# Fitting a nanobody to a glutaredoxin surface

The binder covers a mostly helical surface of glutaredoxin from Actinomycetota, where nonpolar side chains and exposed backbone lie beside charged residues. The binder is a nanobody, with three variable loops (CDR1 to CDR3) on a supporting framework. Every structure and binding outcome here is computed, not measured.

Target sequence: MRDGSVMEIVLLSQDHCKWCDDAKAILERITPAYPASFVVVDLDSAAGRELAARGGVLFPPGLFIDGDLFSYGRLSQRKLARELDQQLSNRDQR

Starting nanobody: QVQLVESGGGLVQPGRSLRLSCAASGYIASGYTRAWYRQAPGKQRELVASITRNGRANYADSVKGRFTISRDNGKNTVYLQMNSLKPEDTAVYYCNVLAYDYWGQGTQVTVSS

Numbering is sequential along each chain and follows no antibody scheme. Each candidate carries mutations in the nanobody and is compared with the parent, the best design so far.

## Candidate 1

What does p.Tyr32Arg/p.Arg53Ile/p.Ala99Gly do to the starting design?

Prediction: It is a much poorer predicted binder, with no reliable placement on the target. In the parent, Tyr32 and Ala99 touch target Arg82, and Arg53 touches target Ser89. A new arginine could repel Arg82 and glycine could loosen CDR3, but neither effect is isolated.

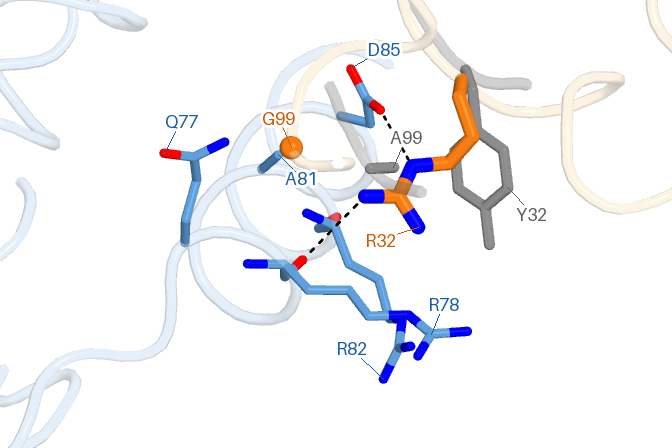
The mutations p.Tyr32Arg/p.Ala99Gly, with old side chains gray, new ones orange, and target residues including Arg82 and Asp85 blue. Only one of the repeated predictions is pictured each time, with dashes for its possible hydrogen bonds; the text goes by what most predictions agree on, which may be fewer bonds.

## Candidate 2

How does p.Thr33Ser fare?

Prediction: Predicted affinity is far lower, and the docking becomes uncertain. The parent's Thr33 rests against target Tyr34 and hydrogen-bonds to target Asp85 through both backbone and side chain. Serine keeps the hydroxyl, so the missing methyl group probably supplies packing or orients that hydroxyl.

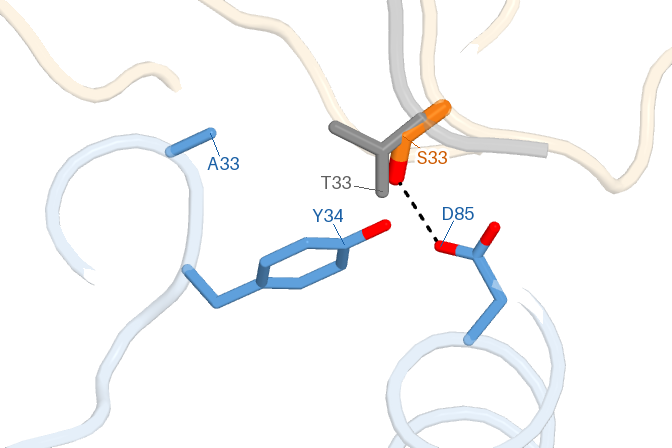
The mutation p.Thr33Ser beside target Ala33, Tyr34 and Asp85.

## Candidate 3

What follows from p.Asn54Ser?

Prediction: Predicted affinity is about unchanged, and the parent stays. Like asparagine, serine at this CDR2 position hydrogen-bonds to target Asp92. The packing it gives up there appears to matter little.

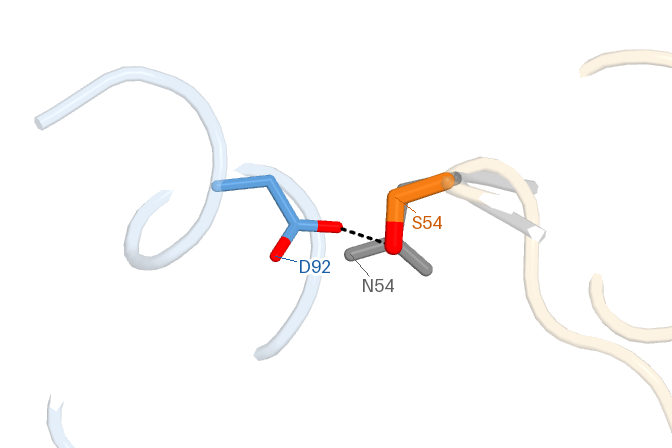
The mutation p.Asn54Ser beside target Asp92.

## Candidate 4

What happens with p.Ser50Arg/p.Tyr100Phe?

Prediction: This is expected to be a much weaker binder, and no dependable complex emerges. The parent's Ser50 sits close against target Ala33, bonding to its backbone, so arginine may be too bulky. Binder Tyr100 bonds to target Arg78 through its own backbone, which phenylalanine could in principle still do.

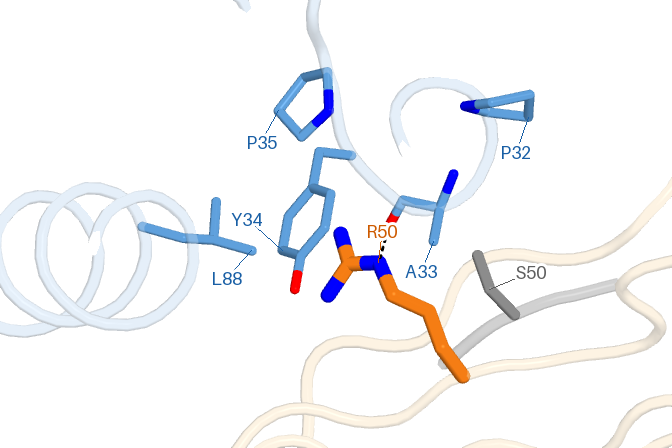
The mutation p.Ser50Arg near target Pro32, Ala33, Tyr34 and Pro35.

## Candidate 5

How does p.Tyr32Ile/p.Thr33Ile/p.Asn54Ile compare?

Prediction: It is far inferior by the score and cannot be placed with confidence. Isoleucine cannot reproduce the side-chain hydrogen bonds of Thr33 to target Asp85 or Asn54 to target Asp92, and it lacks the flat ring that Tyr32 offers target Arg82. Any of these losses could contribute.

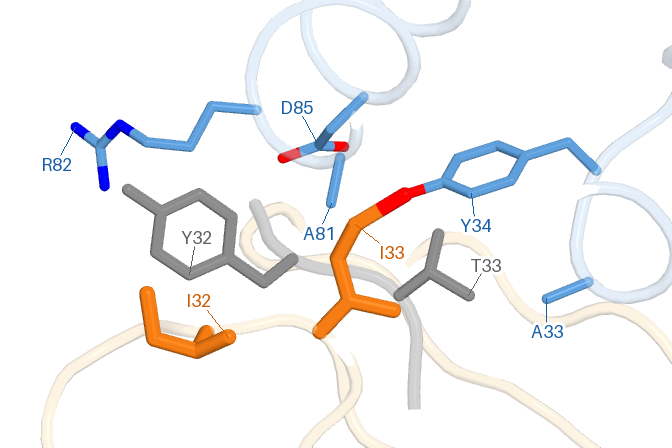
The mutations p.Tyr32Ile/p.Thr33Ile near target Tyr34, Arg82 and Asp85.

## Candidate 6

What comes of p.Thr33Tyr/p.Asn58Asp/p.Leu98Asn?

Prediction: Predicted affinity is much lower, with the binding mode unresolved. Tyrosine may crowd the space Thr33 occupies beside target Tyr34. Aspartate lacks the amide with which Asn58 bonds to the backbone of target Ala33, and position 98 turns polar beside nonpolar target Ile30.

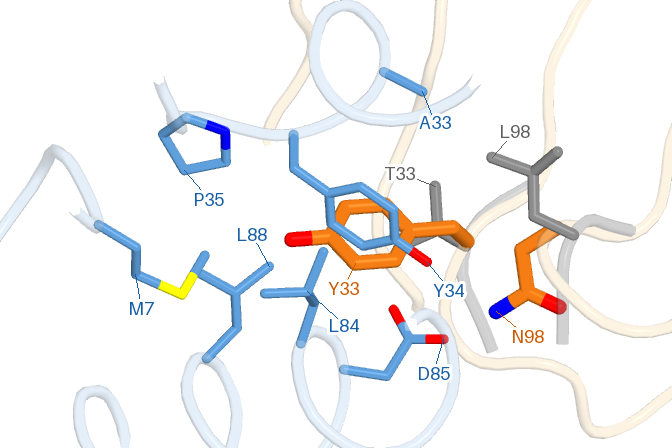
The mutations p.Thr33Tyr/p.Leu98Asn, laid onto the parent's pose, near target Tyr34, Asp85 and Leu88.

## Candidate 7

What is the effect of p.Ala99Tyr?

Prediction: The result is a far poorer predicted binder with no trustworthy docking. Ala99 in CDR3 nestles against target Arg82 and bonds to it through the binder's backbone. Such a close approach probably leaves no room for an aromatic ring.

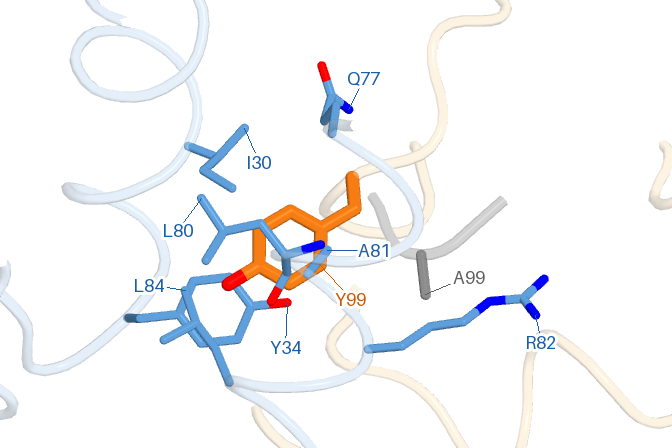
The mutation p.Ala99Tyr, laid onto the parent's pose, near target Tyr34, Ala81 and Arg82.

## Candidate 8

Where does p.Tyr32Asp/p.Asp101Leu lead?

Prediction: A much weaker binder is expected, its position on the target unclear. Aspartate replaces a ring touching target Arg82 and Asp85, and may repel the latter. Leucine cannot keep the hydrogen bond from Asp101 to target Gln77.

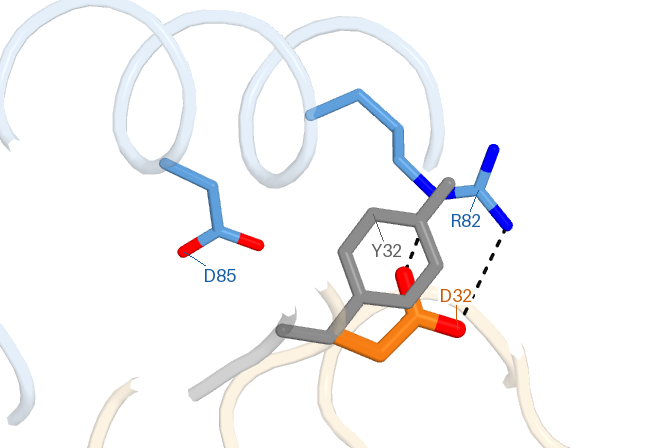
The mutation p.Tyr32Asp beside target Arg82 and Asp85.

## Candidate 9

How does p.Thr52Leu fare?

Prediction: It is a better predicted binder and becomes the parent. Threonine touches target Leu88, whereas the longer leucine also reaches target Pro35. Bridging these nonpolar residues apparently outweighs the loss of the backbone hydrogen bond from binder Tyr100 to target Arg78.

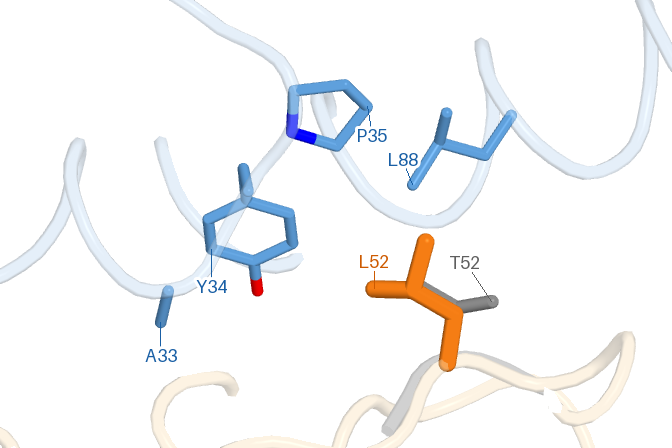
The mutation p.Thr52Leu beside target Pro35 and Leu88.

## Candidate 10

What does p.Leu98Asn do to this parent?

Prediction: Predicted affinity is lower. Leu98 now contacts target Ile30 and Tyr34, and asparagine retains only Ile30. A polar amide seems a poor match for this hydrophobic patch, and added contact between binder Asn54 and target Asp92 does not compensate.

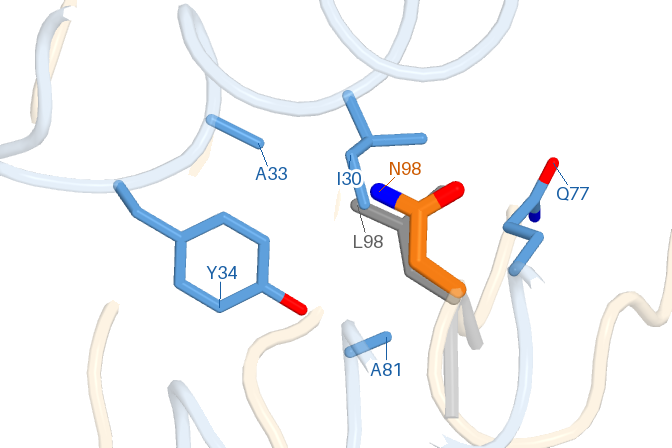
The mutation p.Leu98Asn beside target Ile30 and Tyr34.

## Candidate 11

What follows from p.Tyr32His/p.Arg53Asn/p.Tyr100Phe?

Prediction: It is about level by the score, so the parent stays. His32 trades tyrosine's packing against target Arg82 and Asp85 for a hydrogen bond to Asp85. Asn53 bonds to target Ser89, which arginine only grazes, and Phe100 keeps the contact with Arg82. Gains and losses may cancel.

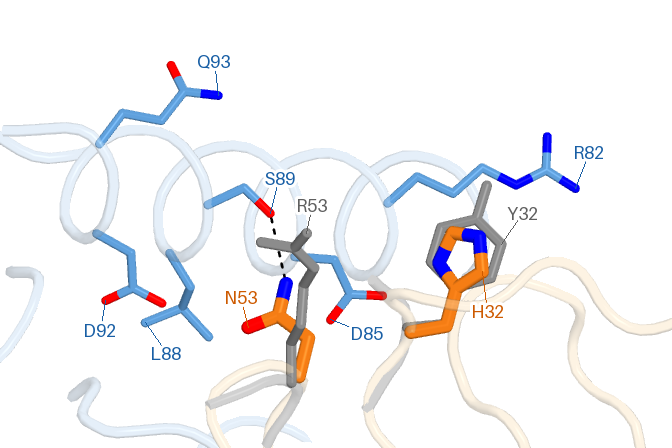
The mutations p.Tyr32His/p.Arg53Asn near target Arg82, Asp85 and Ser89.

## Candidate 12

How does p.Tyr32His/p.Asn54Lys/p.Tyr100Phe compare?

Prediction: This combination is inferior by the score. His32 and Phe100 behave as in candidate 11. Lys54 lies against target Asp92, which asparagine scarcely reaches in this parent, and binder Arg56 gains contact with target Pro35. These contacts do not explain the decline.

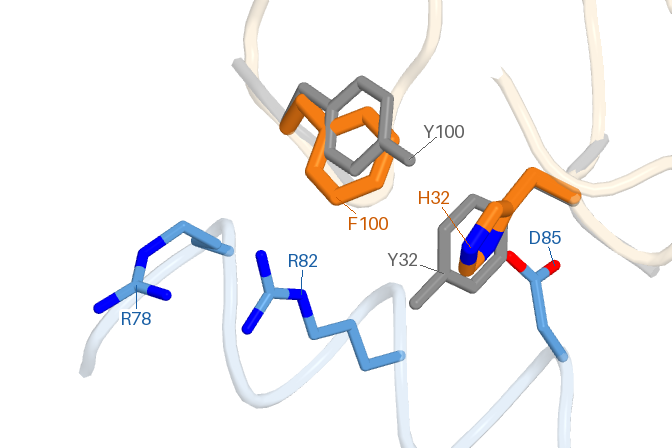
The mutations p.Tyr32His/p.Tyr100Phe near target Arg78, Arg82 and Asp85.

## Candidate 13

What happens with p.Ala99Asp/p.Asp101Gln?

Prediction: Predicted affinity is far lower, and no convincing complex forms. Ala99 fits against target Ala81 and Arg82, where aspartate may bury a charge in too little space. Glutamine could also disturb the bond from position 101 to target Gln77.

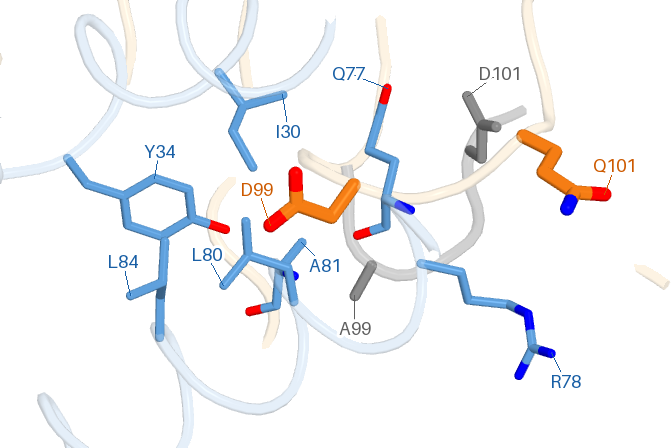
The mutations p.Ala99Asp/p.Asp101Gln, laid onto the parent's pose, near target Gln77, Arg78 and Ala81.

## Candidate 14

What comes of p.Arg53Leu/p.Leu98Tyr/p.Asp101Ala?

Prediction: It is expected to be a much weaker binder, with uncertain placement. Tyrosine may overfill the site Leu98 occupies by target Ile30 and Tyr34, while alanine removes the side chain that bonds to target Gln77. Arg53 has only a marginal contact with target Ser89 to lose.

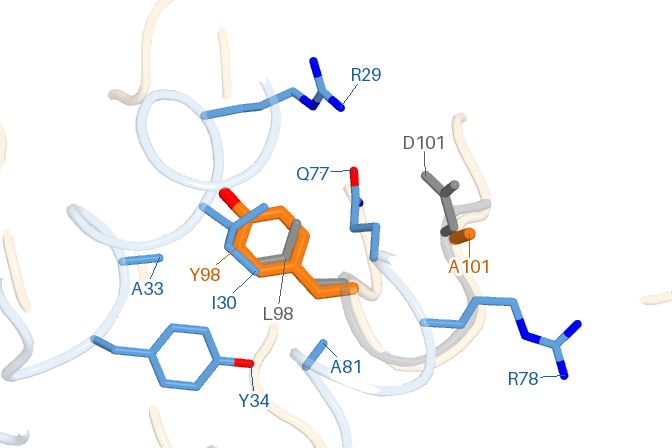
The mutations p.Leu98Tyr/p.Asp101Ala near target Ile30, Tyr34 and Gln77.

## Candidate 15

Where does p.Leu52Thr/p.Leu98Phe lead?

Prediction: It is far inferior by the score and lacks a reliable docking. Restoring Thr52 removes the leucine spanning target Pro35 and Leu88. The starting design docks with Thr52, however, and differs from this candidate only at position 98, suggesting that phenylalanine fits poorly beside target Ile30 and Tyr34.

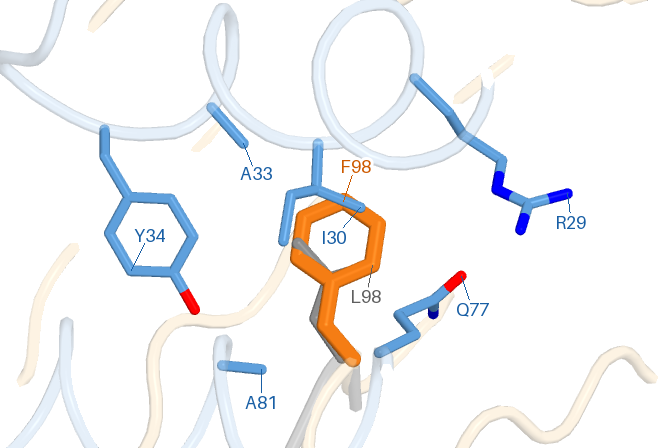
The mutation p.Leu98Phe beside target Ile30, Ala33 and Tyr34.

## Candidate 16

What is the effect of p.Asn54Lys/p.Asn58Ile/p.Tyr100Phe?

Prediction: Predicted affinity is higher, and all three mutations carry forward. Ile58 exchanges a hydrogen bond to the backbone of target Ala33 for packing against target Tyr34 and Pro35. Lys54 makes fuller contact with target Asp92, and Phe100 stays against target Arg82. Elsewhere, binder Arg53 gains contact with target Leu88, while Tyr32 loses target Asp85.

Candidate 12 shares Lys54 and Phe100, making nonpolar packing by Ile58 a plausible source of the gain. That candidate also alters position 32, so the credit remains uncertain.

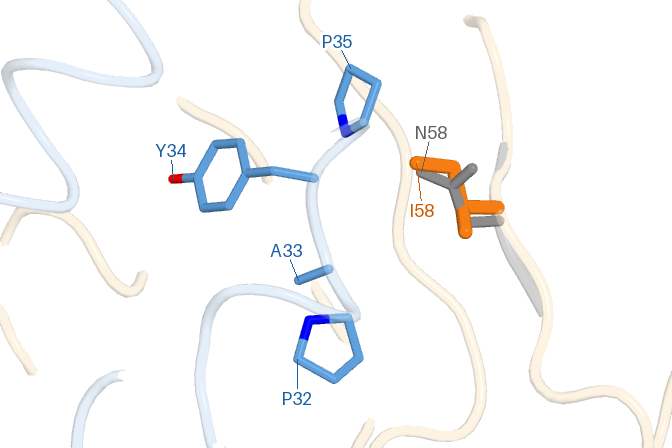
The mutation p.Asn58Ile beside target Ala33, Tyr34 and Pro35.

## Candidate 17

What happens with p.Gly31Ile/p.Arg53Asn?

Prediction: The pair is superior by the score and is kept. Gly31 only brushes target Asp85, whereas isoleucine reaches target Ser89. Asn53 hydrogen-bonds to target Asp92, replacing arginine's salt bridge there and its packing against Leu88 and Ser89. Binder Tyr32 regains target Asp85, and Asp101 loses its bond to target Gln77. Ile31 may take over surface that arginine vacates, but the two contributions cannot be separated.

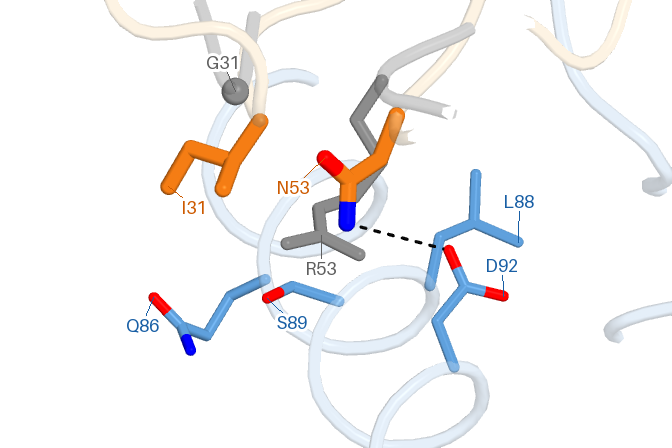
The mutations p.Gly31Ile/p.Arg53Asn near target Leu88, Ser89 and Asp92.

## Which design comes out best?

Candidate 17 is a far better predicted binder than the starting nanobody, with a confidently modelled interface. Altogether it carries p.Gly31Ile/p.Thr52Leu/p.Arg53Asn/p.Asn54Lys/p.Asn58Ile/p.Tyr100Phe.

Final nanobody: QVQLVESGGGLVQPGRSLRLSCAASGYIASIYTRAWYRQAPGKQRELVASILNKGRAIYADSVKGRFTISRDNGKNTVYLQMNSLKPEDTAVYYCNVLAFDYWGQGTQVTVSS

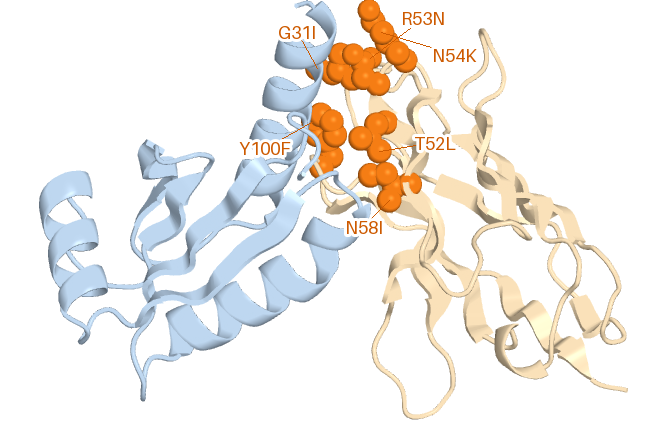
The whole final complex, with the target pale blue, the binder pale orange and side chains that differ from the start as orange spheres.

## What does this target want from a binder?

The predictions favor a closely fitted core: Thr33 with both its methyl and hydroxyl beside target Tyr34 and Asp85, aliphatic Leu98 against target Ile30, and small Ala99 against target Ala81 and Arg82. Small Ser50 bonds to the backbone of target Ala33. Framework residues Tyr37 and Leu47 cover target Arg29, Pro32 and Ala33, though no candidate varies them.

Around this core, the predictions favor nonpolar coverage of target Pro35 and Leu88 by Leu52. Ile58 and Ile31 extend the packing, with support only from combined mutations. The best design also keeps aromatic rings at positions 32 and 100, presents polar Asn53 and Lys54 to target Asp92, and retains Asp101 beside target Arg78.

The clearest changes to avoid are trimming Thr33 to serine, enlarging Ala99 to tyrosine, and making Leu98 polar or aromatic. Charged side chains at binder positions 32, 50 and 99 also accompany much lower predicted affinity, although always alongside other mutations.